The target was a DUF1801 domain-containing protein from Flavobacteriales.

Target sequence: MHILHELILKIMPDAQLWFLDGKNNEGKIISNPNIGYGLLNLHYTGGKTKAFYQIGMSANTGGISLYIMGIKDKAYLAQTFARQLGKANVSGYCIHFKSLKDLNMTVLEEIIRFGSGPK

Starting minibinder: MPFTPEERREFERWALDALDAVLSGRPPDEPAERAFAIYRRQPERHPAQFGRDDHSPFNILRLLFQ

Here is the predicted structure of the unmutated complex.
Amino acid sequence: MHILHELILKIMPDAQLWFLDGKNNEGKIISNPNIGYGLLNLHYTGGKTKAFYQIGMSANTGGISLYIMGIKDKAYLAQTFARQLGKANVSGYCIHFKSLKDLNMTVLEEIIRFGSGPK
Amino acid sequence: MPFTPEERREFERWALDALDAVLSGRPPDEPAERAFAIYRRQPERHPAQFGRDDHSPFNILRLLFQ
Repeated sequence: MHILHELILKIMPDAQLWFLDGKNNEGKIISNPNIGYGLLNLHYTGGKTKAFYQIGMSANTGGISLYIMGIKDKAYLAQTFARQLGKANVSGYCIHFKSLKDLNMTVLEEIIRFGSGPK
Repeated sequence: MPFTPEERREFERWALDALDAVLSGRPPDEPAERAFAIYRRQPERHPAQFGRDDHSPFNILRLLFQ
């Protein structure tokens, strides 16, 4: 996890950091912990908005998840990057992989730069 | 966010330890609690960063893609 964290901060050196411990307001565990980077405004149906992170990182026993928030087109990550990224599962807003050694790091950097900008 | 350098380094250490614990199949509870305690003390965060959410990041994006 440390190498990916440093890579994100290299690309987003002024990003706000988030930490979600995975508990809701009632103290119930609803997800694994995640680290967030940056700030954007998510737009929901009905004109509602929510401030959230631009890029998120989490883990499970199967590997590492990288979340690219604010994508309007569900197919964009897969169509644009998946063929060149390496051994990863790419869906909607999520990239899941077991190890950074399985990835083309140049393509991963391109994805992080995409996630740090306007979408 | 105006962490001191020491606070930022301590926060990053515990936050990464929490994720590494999950990746290794270990409970993340202790490092997550330490990271969150540091995280919630930062006084210049955006207001949205102060609370907890009722939704995971996956659920938030599912709502956006409806």

All structures and effects of sequence changes were inferred from computational predictions, not measured.

The first design made I60→T + L61→W in the binder's third helix, where I60 lay against target K50 and F52, and L61 against target M69 and Y93. The pair was predicted to boost binding and became the incumbent. T60 kept its neighbours and added target M69, while W61 hydrogen-bonded to the target's I71 backbone and touched its K74, G92 and Y93. The broad indole and its NH donor plausibly helped, though neither substitution was tested alone.

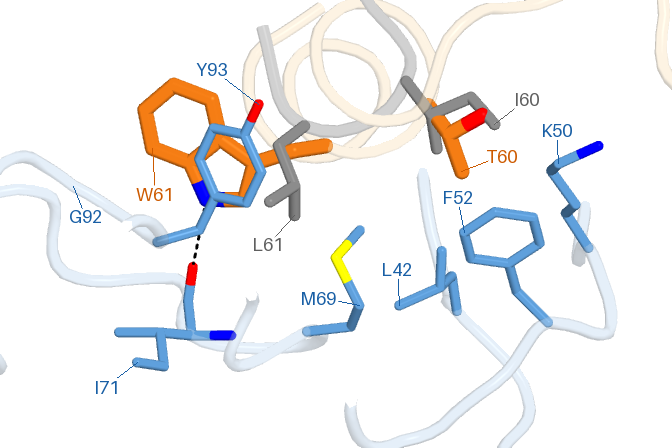
I60→T + L61→W, with old side chains gray, new ones orange and target residues, including F52, M69, I71 and Y93, blue. Here and below, any dashes link polar atoms that lie close in one sampled model; the discussion ignores those that don't recur across predictions.

E12→A + S56→G replaced a glutamate hydrogen-bonded to target H5 and a serine with no regular partner. Predicted binding diminished. A12 still touched H5 but lacked the hydrogen bond, and G56 only grazed target K50. Either the missing bond or a helix loosened by glycine could have been responsible.

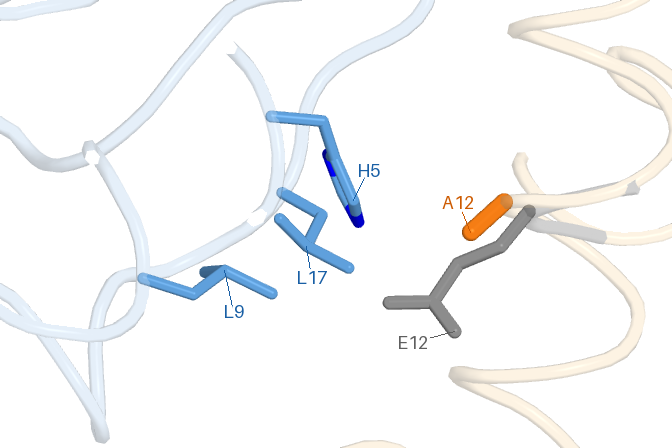
E12→A beside target H5, L9 and L17.

Next came L16→A + Y39→T. Binder L16 had rested on target M1, H2, H5 and I35, and Y39 on target W18 and F19. This design was predicted to diminish binding greatly. It could not be placed reliably on the target, so its contacts were unknown; shrinking two large side chains probably removed too much packing.

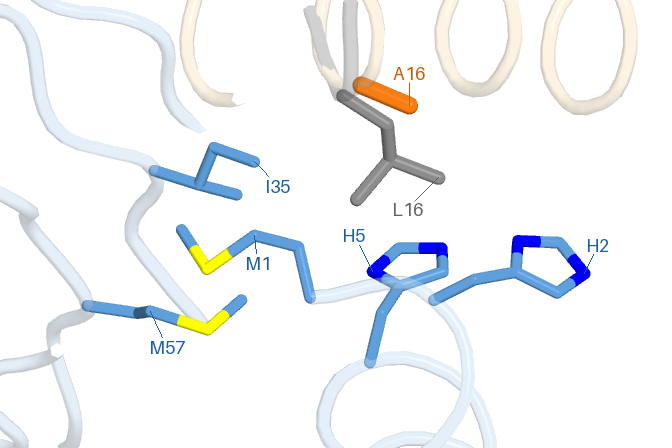
L16→A with target M1, H2, H5 and I35.

In the first helix, R8→H + L23→A changed an arginine lying on target L17 and a leucine touching target M1, A59, G63 and I64. The prediction was for diminished binding. H8 stayed on L17, but A23 only brushed target A59, N60 and T61, and binder V22 lost target A59 and N60. Looser packing at this end of the helix seemed the likeliest cause.

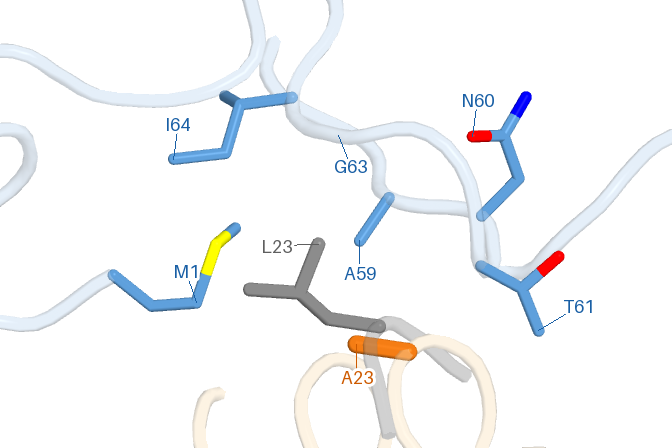
L23→A near target A59, N60, G63 and I64.

Q49→Y + D53→Y + H55→M + W61→F followed. Q49 had touched target W18 and hydrogen-bonded to the target's L17 backbone, as W61 had to its I71 backbone; D53 skimmed target N25, and H55 had no lasting contact. Together they were predicted to diminish binding. Y49 disengaged, F61 settled on target Y67 and M69, Y53 met target K50, and M55 made only glancing contact. The new packing apparently failed to replace the lost hydrogen bonds.

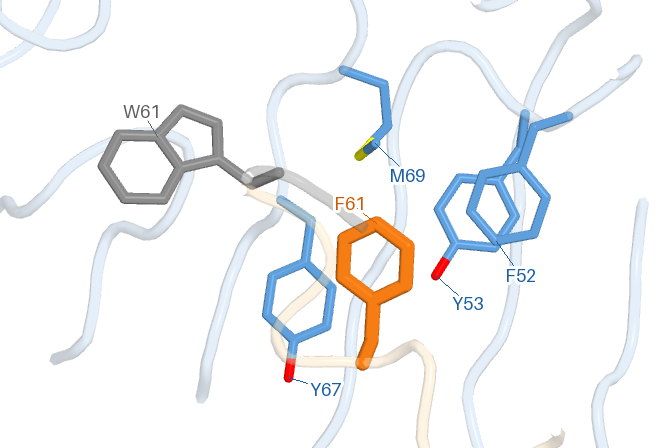
W61→F with target F52, Y53, Y67 and M69, the old binder overlaid on the new pose.

R8→N + F65→L altered the binder's contacts with target L17 and with target K72 and K74, respectively. Modelled binding diminished sharply. N8 had no stable partner, L65 retained only K74, and the backbone hydrogen bond between binder Q66 and target T45 disappeared. The smaller side chains may have lacked the necessary reach.

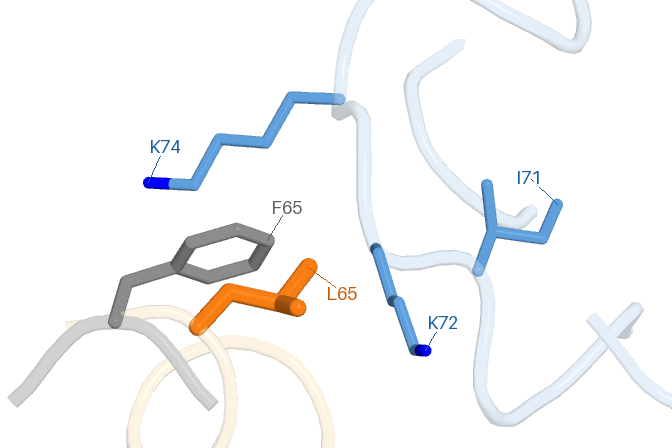
F65→L beside target I71, K72 and K74.

In L19→I + F65→Y, the original leucine sat among target M1, P33, I35, M57 and S58, and the phenylalanine on target K72 and K74. Predicted binding was essentially unchanged, so the incumbent stayed. I19 traded target P33 and M57 for N34. Y65 added hydrogen bonds to the target's I71 and K72 backbone, while binder W61 lost target K74. Gains and losses may have cancelled.

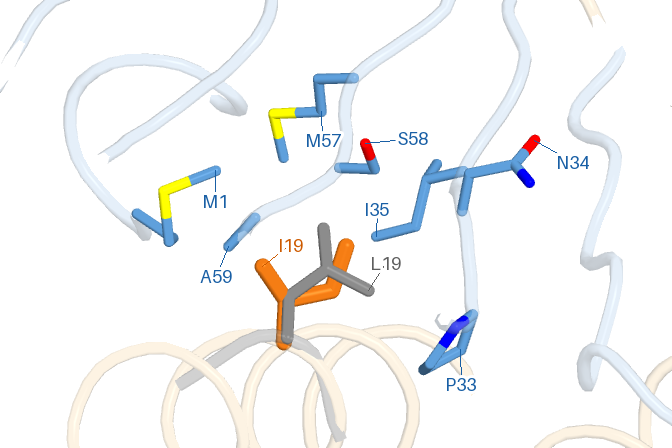
L19→I among target M1, P33, N34, I35, M57 and S58.

The next design combined F3→Y + V22→S + P43→V + Q49→A. F3 and P43 had no consistent contacts, V22 touched target N32, P33, A59 and N60, and Q49 engaged target L17 and W18. Predicted to boost binding, it became the incumbent. The binder shifted: Y3 packed against target L17 and hydrogen-bonded to its backbone, A49 made a backbone hydrogen bond to target Q16, and binder F50 settled on target Q16 and W18. S22 touched only lightly, V43 remained free, and binder R52 lost its salt bridge to target D21. A better fit along target Q16 to W18 may have outweighed the losses, but no single substitution could be credited.

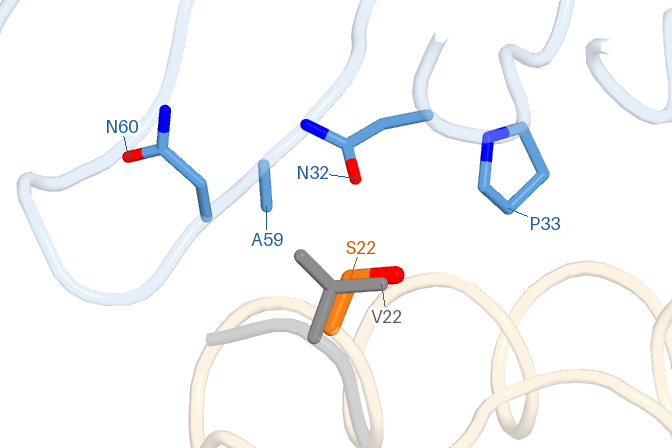
V22→S with target N32, P33, A59 and N60.

A35→I + L64→T enlarged an alanine facing target F19 and shortened a leucine lying on target L42, Y44 and F52. Binding was predicted to diminish steeply. The pose moved, leaving I35 on F19 but T64 hydrogen-bonded to target Q16, and binder Y3 parted from target L17. Crowding at F19, loss of the leucine's hydrophobic packing, or both could have displaced the binder.

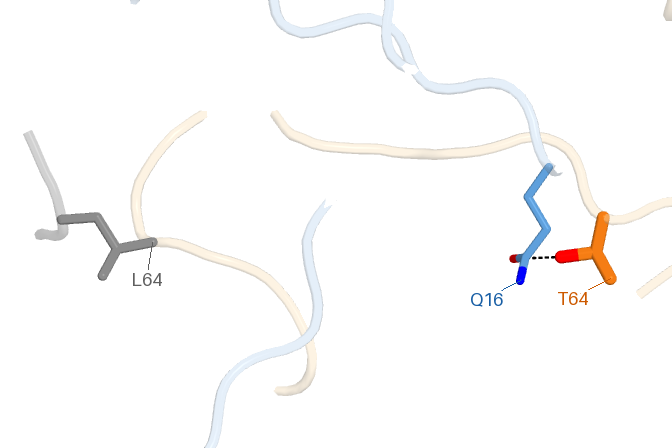
L64→T with target Q16, the old binder overlaid on the new pose.

F11→Y + F50→K changed two rings, the first on target L17 and F19 and the second on target Q16 and W18. The result was greatly diminished predicted binding. Y11 hydrogen-bonded to the W18 backbone but left F19, K50 found no steady partner, and binder A49 lost its bond to Q16. A new polar contact seemed a poor exchange for aromatic packing.

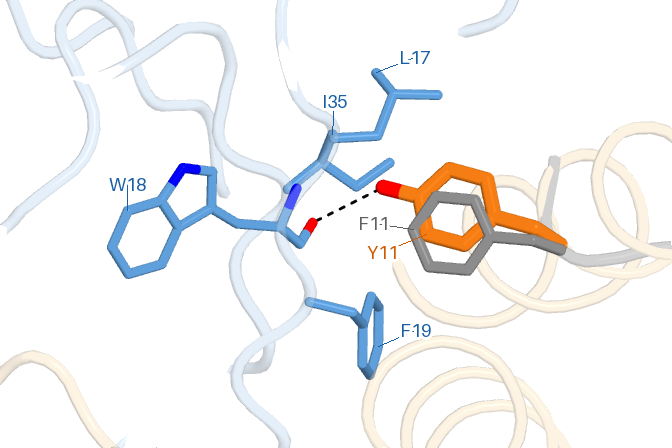
F11→Y beside target L17, W18, F19 and I35.

E12→Q + L63→I involved the glutamate bonded to target H5 and a leucine touching target Y44. Computed binding held about level, and the incumbent was retained. Q12 preserved the hydrogen bond, and I63 touched target Y44 and F52. Alongside the earlier alanine, this suggested that hydrogen bonding mattered more than charge at binder position 12.

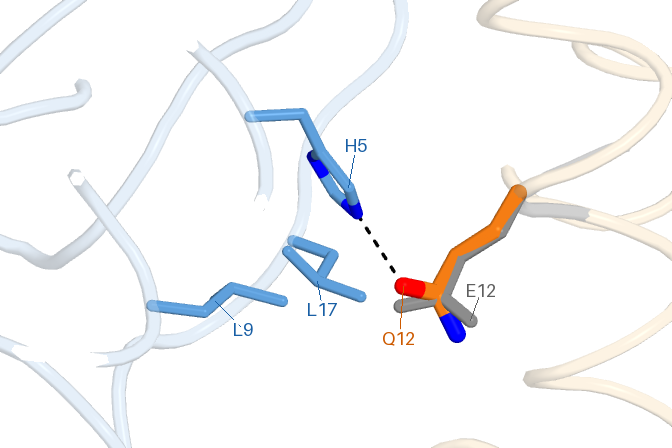
E12→Q near target H5, L9 and L17.

Y3→F + D17→E + F36→Y + Y39→N came next. Y3 had bonded to the target's L17 backbone, binder D17 was unengaged, F36 touched target F19 and D21, and Y39 covered target W18 and F19. The set was predicted to diminish binding markedly. In a shifted pose, E17 stayed free, Y36 and N39 kept the same neighbours, and N39 bonded to the F19 backbone. F3 touched L17 without a hydrogen bond. Losing the hydroxyl at binder position 3 or the ring at 39 offered possible explanations.

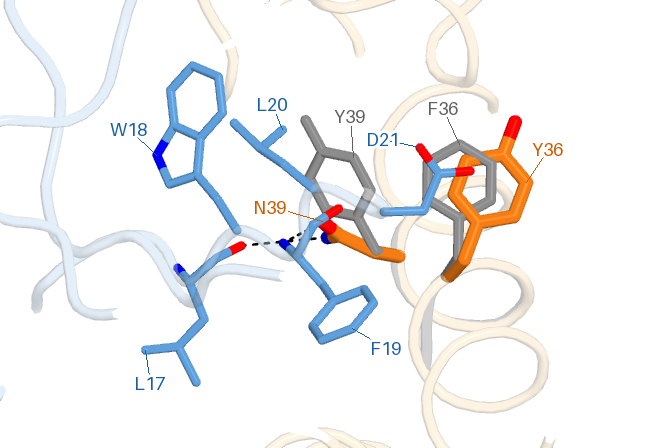
Y39→N + F36→Y along target L17 to D21.

A32→G + A35→L replaced two second-helix alanines that faced target F19, with A32 also touching target P33. Predicted binding diminished substantially. The binder moved, G32 lost contact, L35 remained on F19, and binder P28 left P33. Both larger residues tried at position 35 had now accompanied a shifted pose, hinting at limited room, although glycine could also have destabilized the helix.

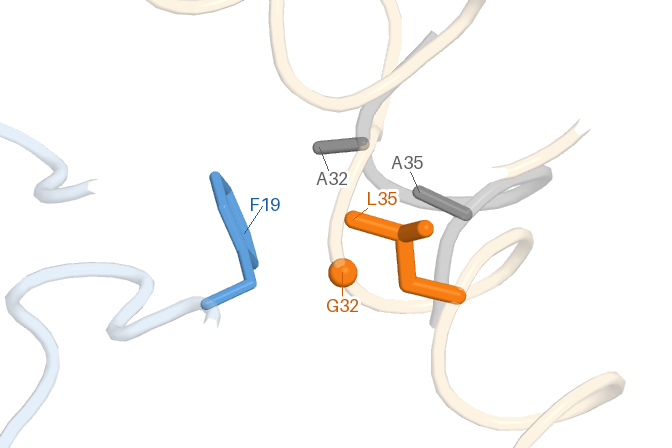
A32→G + A35→L around target F19, the old binder overlaid on the new pose.

Two loop substitutions, P2→L + R52→E, changed a proline on target Q16 and an arginine that by then had no persistent contact. They were predicted to diminish binding. L2 still touched Q16 and E52 remained unengaged, so the contacts did not explain the result.

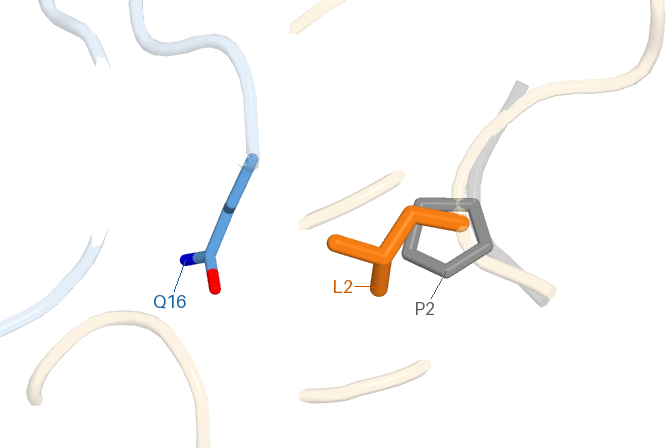
P2→L next to target Q16.

L19→Y + D54→P exchanged the leucine among target M1, P33, I35, M57 and S58, along with a loop aspartate lacking a regular partner. A boost in binding was predicted, and this design took over as incumbent. Y19 lay along target M57, S58 and A59. Binder R8 gained hydrogen bonds to the target's P13 and A15 backbone, and binder D20 bonded to target H2 instead of the M1 backbone. The flat ring may have suited the target strand, or P54, still without contacts, may have stiffened its loop.

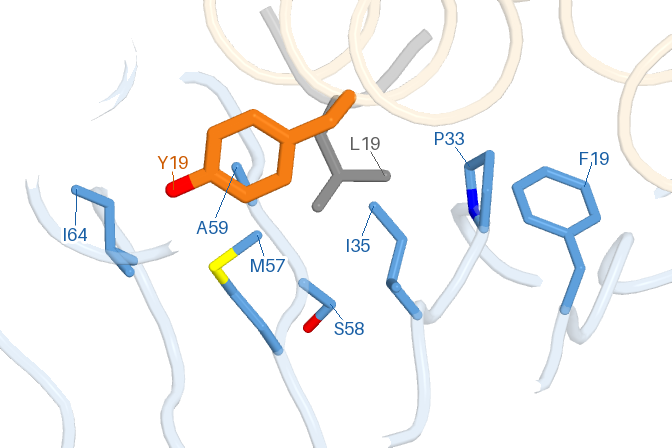
L19→Y among target P33, I35, M57, S58 and A59.

Y3→K + F50→W altered the tyrosine bonded to target L17 and the phenylalanine on target Q16 and W18. Expected binding diminished drastically, and no trustworthy pose emerged. Lysine may have failed to replace the tyrosine's ring and hydroxyl, or tryptophan may have been too bulky.

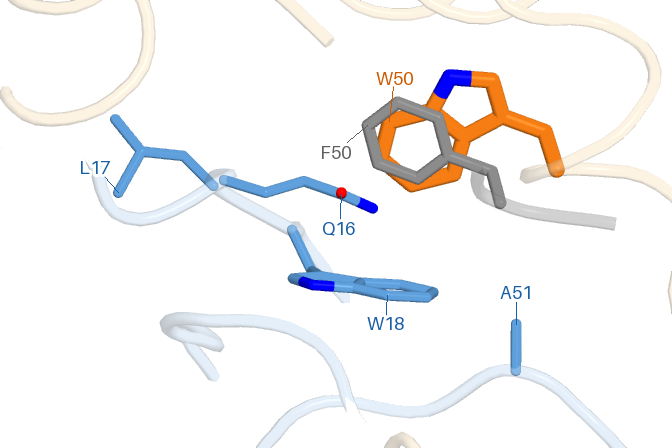
F50→W with target Q16, L17, W18 and A51, the variant overlaid on the earlier pose.

F50→N + W61→M changed that same phenylalanine and the tryptophan, which now lay against target L20, N34 and Y67 and hydrogen-bonded to N34. The pair was predicted to diminish binding severely. N50 scarcely reached target Q16, M61 sat on target F52, and binder R8 lost its bonds to the target backbone. Removing two aromatic surfaces was the probable cost.

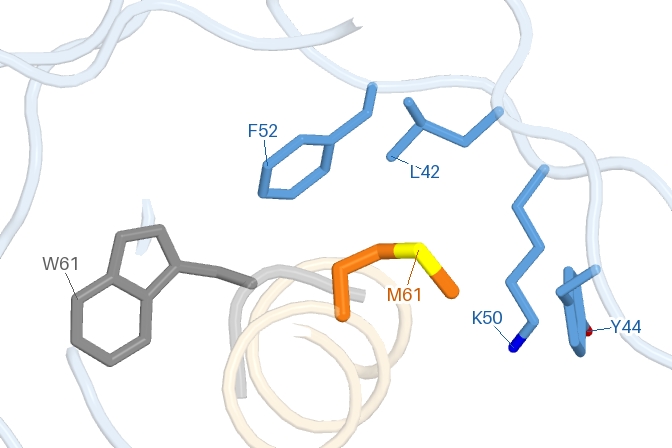
W61→M with target L42, Y44, K50 and F52, the old binder overlaid on the new pose.

The best design overall carried F3→Y + L19→Y + V22→S + P43→V + Q49→A + D54→P + I60→T + L61→W. It had a confidently modelled interface and was predicted to bind far better than the start.

Final sequence: MPYTPEERREFERWALDAYDASLSGRPPDEPAERAFAIYRRQVERHPAAFGRDPHSPFNTWRLLFQ

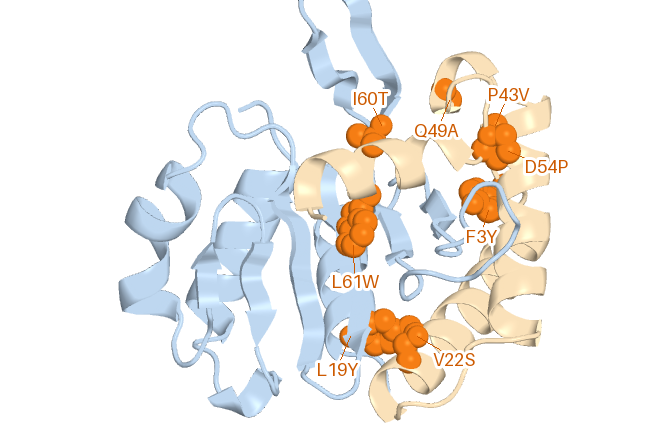
The final complex, with the target pale blue, the binder pale orange and side chains that differ from the start as orange spheres.

The predictions favored a binder that covered target Q16 to F19 with aromatic side chains and hydrogen-bonded to the backbone there. Binder Y3, F11, F36, Y39 and F50 supplied the rings, while small A15, A32 and A35 fitted against target F19. In the first helix, the preferred designs had a long arginine at 8, a hydrogen-bonding glutamate or glutamine at 12 for target H5, leucines at 16 and 23, and tyrosine at 19 along target M57 to A59. In the third helix, they had tryptophan at 61, offering both a broad surface and a donor, and an aromatic residue at 65.

The predictions disfavored designs that trimmed the large side chains at binder positions 8, 16, 23, 39, 61 or 64, enlarged A35, or replaced Y3 or F50, even with another aromatic residue. Extra hydrogen bonds did not reliably make up for lost packing. Because substitutions always came in groups, each single-position preference remained an inference.